The target is a DUF4065 domain-containing protein from Bacillota.

Target sequence: MNEIVEGVTYKEYLLTLIRIITFLDCLGENHKKNTTMERIVCYDFFLKYPEFLDSKKSEDFDTKFSYFHWKPNYKLYDSVLADAQARCLIKLKPESSNYISTELGTEFISGMSNSYIENLTESSKYIEKNICKLSNKAINEKISVLLTTSRGVEL

Starting minibinder sequence: MGERSRRLVSKFAEAIEAAEEDDDEPFDELEEIYELLENGNAEEAFKKLRELIKKIRSNNKKGRPIIELLFAILFEMQLDDFLERRRQ

All structures and outcomes here are computed predictions, not measurements.

Design 1. Is the interaction with the target likely to be reinforced by the binder mutations A72Y and L79K?

Result: No, likely severely undermined. In the parent sequence, the best design so far, both positions lie on helix 4: A72 fits against target K11, L14 and L15, and L79 against target R87 and F108. The variant cannot be placed reliably. Tyrosine may overfill alanine's space, and lysine may be repelled by the target's arginine.

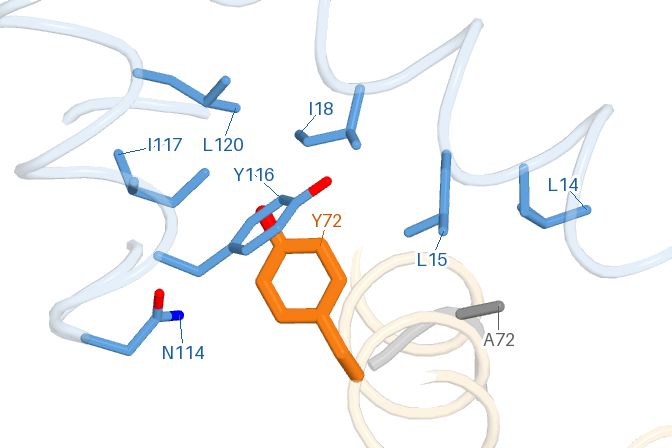
A72Y overlaid on the parent's pose near target L14, L15 and Y116, with the old side chain gray, the new one orange and target residues blue. Each close-up shows one of several predicted models, with close polar atoms joined by dashes; the text follows the consensus of the predictions, so the two can differ.

Design 2. Could you assess whether R57I with D80E makes a better or a worse binder?

Result: Neither; predicted binding stays comparable. On helix 3, isoleucine cannot keep R57's hydrogen bond to target S115, while E80 on helix 4 only grazes target R87, as aspartate did. Binder K11, L69 and I73 also lose their packing against target Y10, so these contacts appear dispensable here.

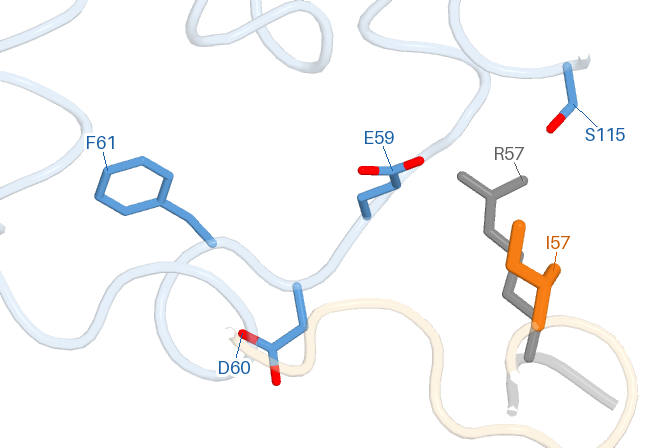
R57I with target D60, F61 and S115.

Design 3. Do L8T and L69Y leave the target bound more firmly than the parent sequence does?

Result: No, less firmly, by prediction. L8 on helix 1 has no consistent target contact, whereas L69 on helix 4 rests against target Y10. The model finds no convincing arrangement for the variant. The tyrosine may fit poorly, or threonine, a weak helix former, may unsettle the binder's fold.

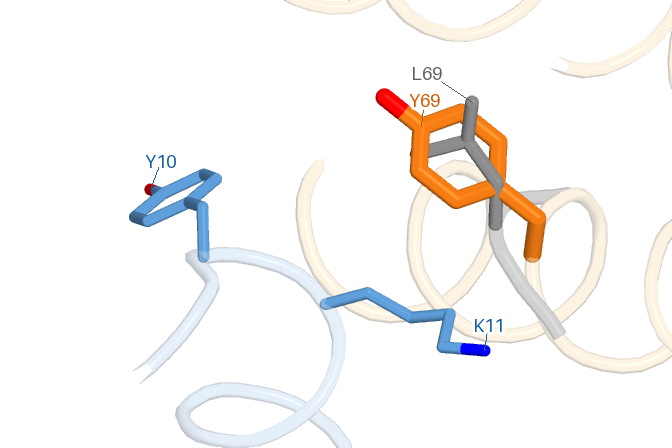
L69Y with target Y10 and K11.

Design 4. Characterise the effect of R57S and F75Y on binding to the target.

Result: Very unfavourable: predicted binding suffers greatly. The parent's R57 hydrogen-bonds to target S115, and its F75, on helix 4, sits among target L14, L17, I18, F108 and M112. No dependable pose remains. Since design 2 tolerates losing R57, suspicion falls on burying a tyrosine hydroxyl in this oily pocket.

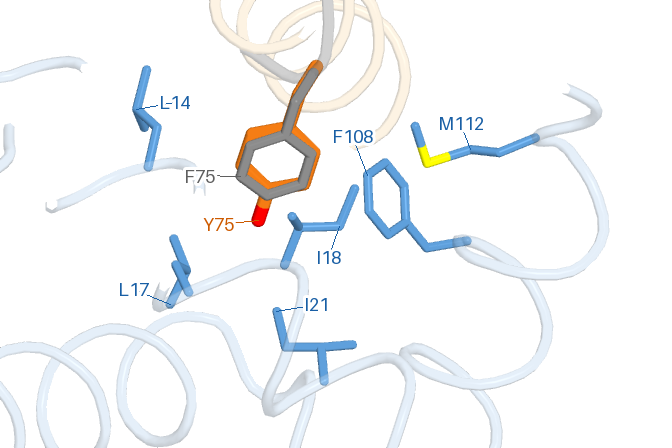
F75Y with target L14, L17, I18, F108 and M112.

Design 5. Are R4E and R86K likely to reinforce the interaction?

Result: No, it is likely left as is. Position 4 on helix 1 makes no lasting target contact with either residue. On helix 4, K86 preserves arginine's packing against target L104 and its salt bridge with target E107, as suits another long, positive side chain. Binder Q78 loses contact with target M112 at no evident cost.

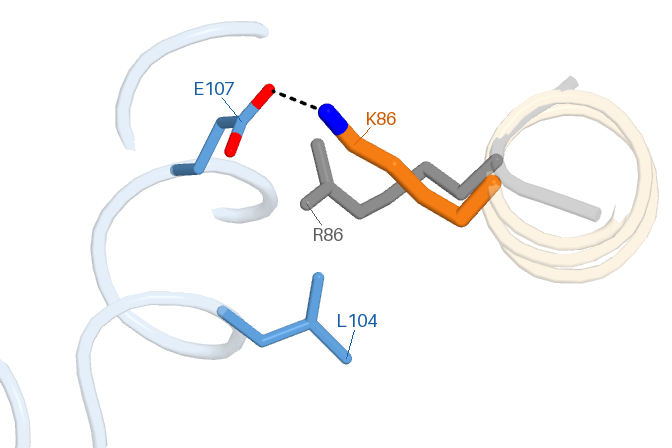
R86K with target L104 and E107.

Design 6. Would you judge the binder better or worse with L79D and R86L?

Result: A much worse binder, as modelled. Its placement becomes uncertain. Aspartate brings a short, charged group to where leucine lay against target R87 and F108, and L86 cannot form the salt bridge with target E107. Either change could be responsible.

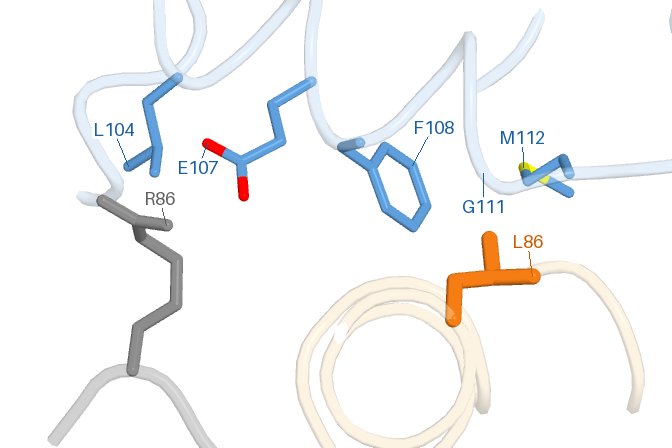
R86L overlaid on the parent's pose near target L104, E107 and F108.

Design 7. I'm curious: is the target held more firmly with E76R and R86Y?

Result: No, it is expected to be held less firmly. The parent's E76, on helix 4, hydrogen-bonds to target Y10 and lies against Y10 and L14. Arginine reverses that charge, while Y86 removes the positive partner of target E107. Both polar pairings may suffer, but the variant's pose is too uncertain to tell.

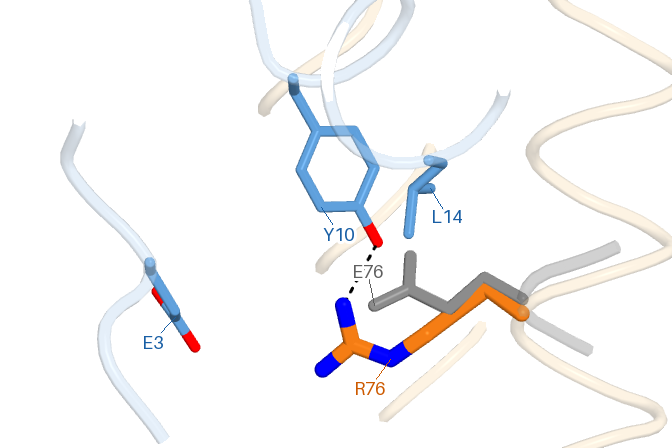
E76R with target E3, Y10 and L14.

Design 8. Describe how L30M and L83F affect binding.

Result: Favourable: predicted binding improves. On helix 4, L83 packs only against target R87, while phenylalanine also reaches target L89 and L104. Position 30 on helix 2 has no stable target contact before or after, so the ring's wider hydrophobic coverage is the likelier cause. Both mutations enter the parent sequence.

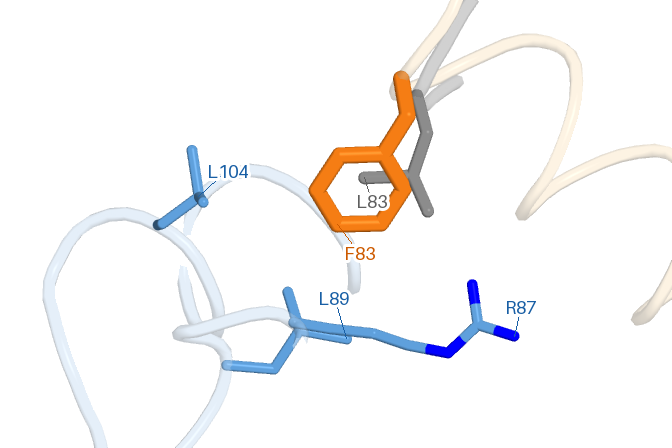
L83F with target R87, L89 and L104.

Design 9. Is the interaction likely to be strengthened by L74Q and L79F?

Result: No, likely greatly weakened. On helix 4, Q74 turns a glancing contact with target N114 into a hydrogen bond. F79 adds target L14, L17, I18 and L89 to leucine's contacts, and the binder's A72 backbone gains a hydrogen bond to target Y10. However, binder I73, E76 and F83 lose their packing against target Y10, L14 and L104, respectively. The larger ring may shift the helix, gaining local contacts at the expense of overall fit.

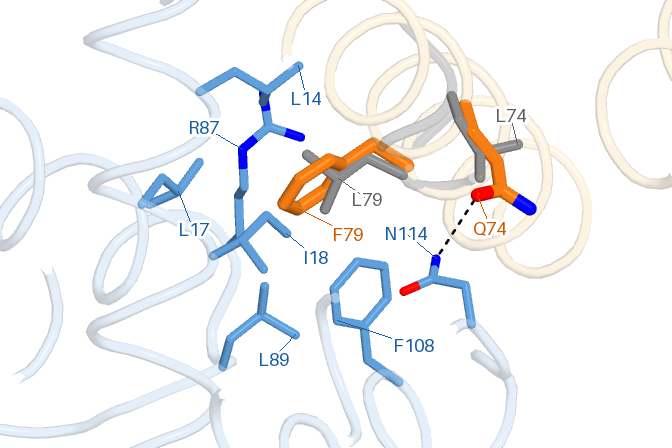
L79F and L74Q with target L14, L17, I18, R87, L89, F108 and N114.

Design 10. Could I ask whether E68W with R86V gives a better or a worse binder?

Result: A far worse binder is predicted. The parent's E68, on helix 4, packs against target K11 and L15 and forms a salt bridge with that lysine, while R86 pairs with target E107. Neither replacement can form a salt bridge, and no trustworthy pose emerges. Tryptophan's bulk may add to the problem.

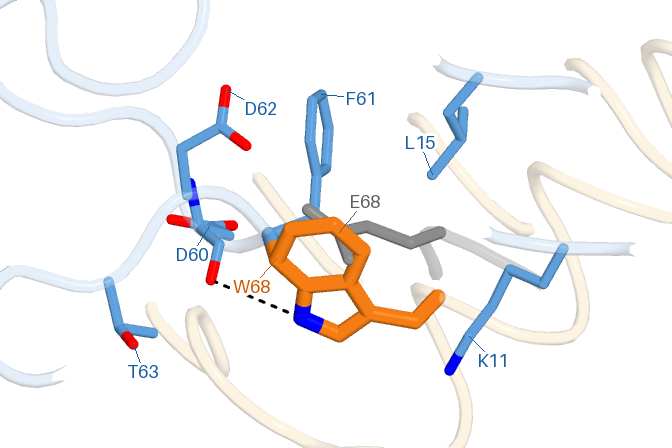
E68W with target K11, L15 and F61.

Design 11. Compared with the parent sequence, do R7M and F83Y give a firmer hold on the target?

Result: No, the computed hold is weaker. Neither residue at position 7 on helix 1 steadily engages the target. Y83 stays against target R87 and hydrogen-bonds to its backbone, but gives up phenylalanine's contacts with target L89 and L104. The new bond may not repay the lost hydrophobic packing.

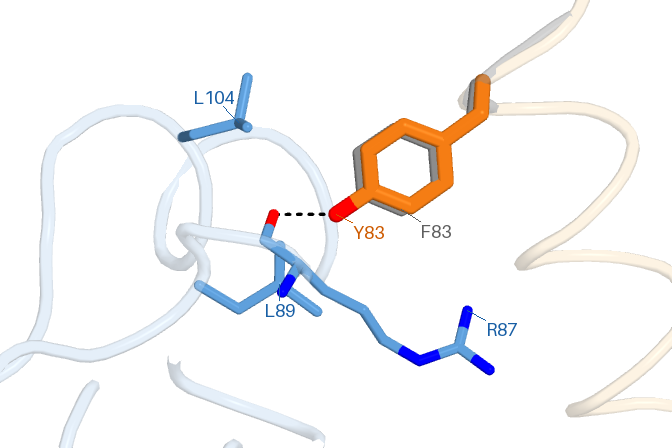
F83Y with target R87, L89 and L104.

Design 12. Characterise what R57E and F71L do to binding.

Result: Favourable: binding is predicted to improve. Arginine already hydrogen-bonds to target S115, but E57 engages that serine's backbone too, plausibly because a carboxylate can accept a bond from a backbone NH. On helix 4, L71 keeps phenylalanine's packing against target Y116 and releases N114. Their separate contributions are unknown, and both mutations are carried forward.

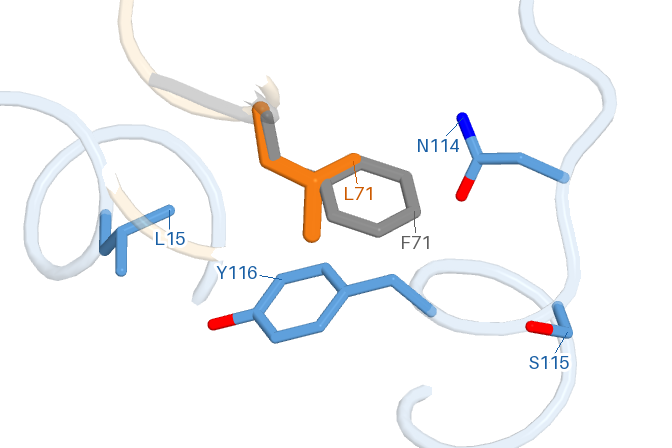
F71L with target L15, N114, S115 and Y116.

Design 13. Are R7Y and K54E likely to reinforce the interaction with the target?

Result: No, they likely undermine it. Y7 just brushes target Y10, where arginine had no regular contact, and E54 on helix 3 loses lysine's faint contact with target S113. Such small contact changes do not explain the decline.

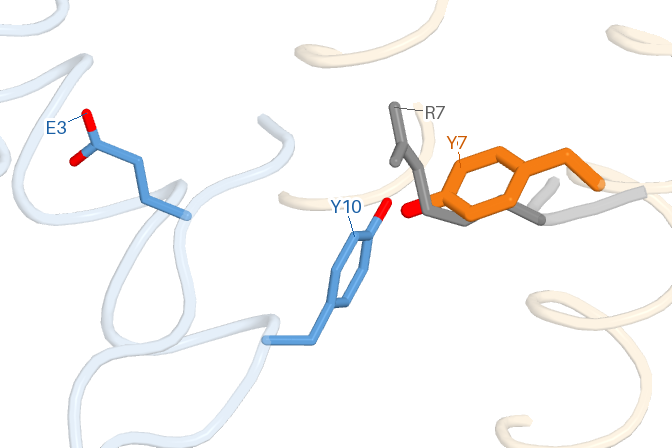
R7Y with target E3 and Y10.

Design 14. Please assess whether K11H and R86K make the binder better or worse.

Result: Neither; it stays comparable in the prediction. On helix 1, histidine lies against target Y10 as lysine did. K86 again maintains contact with target L104 and the salt bridge with E107, suggesting that either positive residue serves.

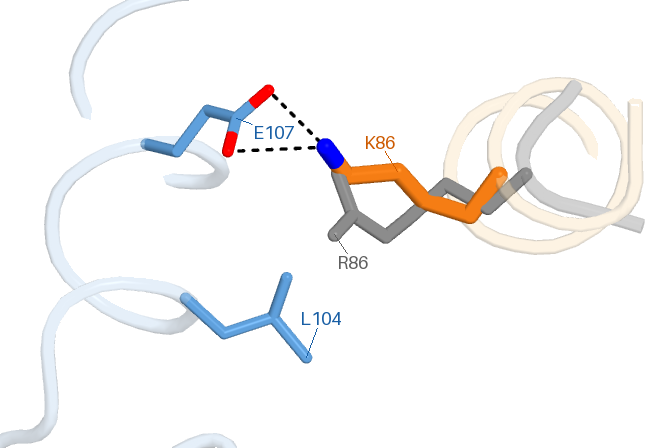
R86K with target L104 and E107.

Design 15. I'd appreciate your insight: do K54R and E68M leave the target more firmly bound?

Result: No, about as firmly, according to the model. R54 loses the marginal contact with target S113. M68 gives up target K11, salt bridge included, but keeps L15 and gains Y116, while binder A72 loses its packing against target Y10. Flexible, hydrophobic methionine may make up for the missing charge pair in a way that design 10's rigid tryptophan cannot.

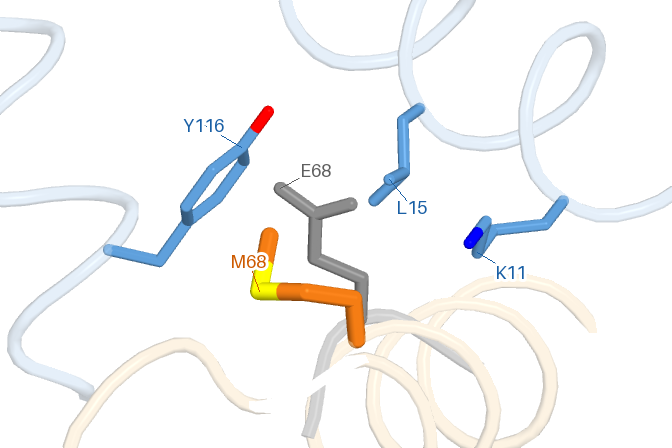
E68M with target K11, L15 and Y116.

Design 16. Describe the effect of E57M and L79Y on binding.

Result: Very unfavourable: modelled binding falls sharply. M57 trades the hydrogen bonds to target S115 for packing against S115 and Y116. Y79 retains target R87 and F108 and adds a hydrogen bond to R87. As in design 9, binder I73 separates from target Y10 and binder F83 from target L104, suggesting again that a ring at 79 disturbs the helix's fit.

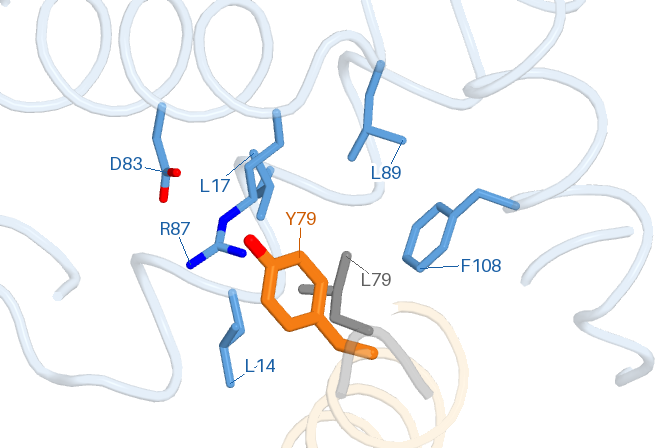
L79Y with target L14, R87, L89 and F108.

Design 17. Is the interaction likely to be reinforced by I67Y and L69K?

Result: Yes, likely reinforced. On helix 4, Y67 lightly touches target Y116, where isoleucine had no persistent contact. K69 only skims target K11, whereas leucine packed against Y10 and K11. Binder L71 gains contact with target L15, so the helix may settle better, although the mutated residues' own contacts explain little. Both mutations join the parent sequence.

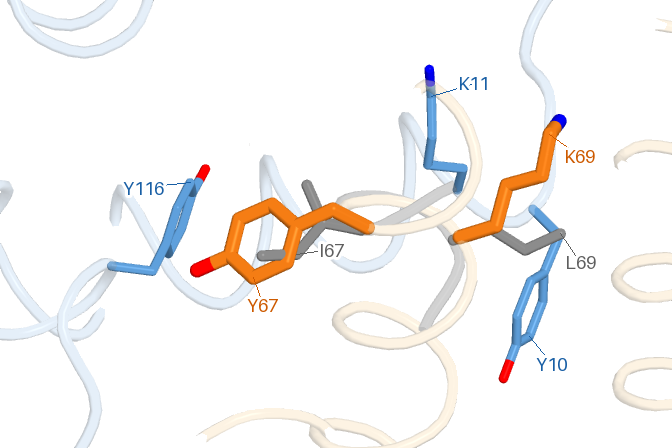
L69K and I67Y with target Y10, K11 and Y116.

Design 18. Could you say whether K11H with R85K yields a better or a worse binder?

Result: Neither; expected binding is comparable. H11 preserves the packing against target Y10, and position 85 on helix 4 has no sustained target contact as arginine or lysine. Binder L71 loses its contact with target L15, so that contact alone probably does not explain design 17's gain.

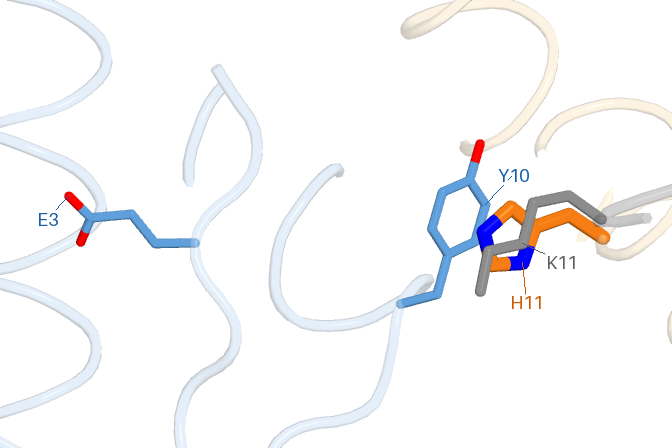
K11H with target E3 and Y10.

The best overall is design 17, which carries L30M, R57E, I67Y, L69K, F71L and L83F. It has a confidently modelled interface and is predicted to bind far better than the starting design.

Final sequence: MGERSRRLVSKFAEAIEAAEEDDDEPFDEMEEIYELLENGNAEEAFKKLRELIKKIESNNKKGRPIYEKLLAILFEMQLDDFFERRRQ

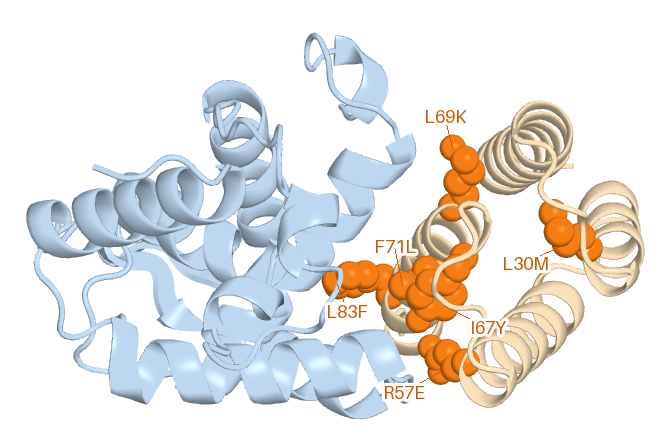
The final complex, with the target pale blue, the binder pale orange and side chains that differ from the start as orange spheres.

The predictions favour a binder that lays a hydrophobic face of helix 4 along the target, though the paired mutations leave individual effects as inferences. That face has leucine at 71 against target L15 and Y116, a small alanine at 72 against Y10 and K11, and phenylalanine at 75 against L15, I18, M112, Y116 and I117. It continues with leucine at 79 against target R87 and F108, and phenylalanines at 82 and 83 around target L104, with F83 also reaching R87 and L89.

Around this face, the predictions favour glutamate at 57 for target S115, glutamate at 76 for target Y10, and arginine or lysine at 86 for target E107. Position 68 accepts glutamate, pairing with target K11, or methionine. Y67 and K69 are favoured as a pair.

The changes to avoid, each seen in designs with poorer predicted binding, are charged or aromatic residues at 79, tyrosine at 69, 72, 75 or 83, tryptophan at 68, arginine at 76, and loss of the positive charge at 86. Extra contacts at one position do not appear to help when neighbouring residues lose their fit.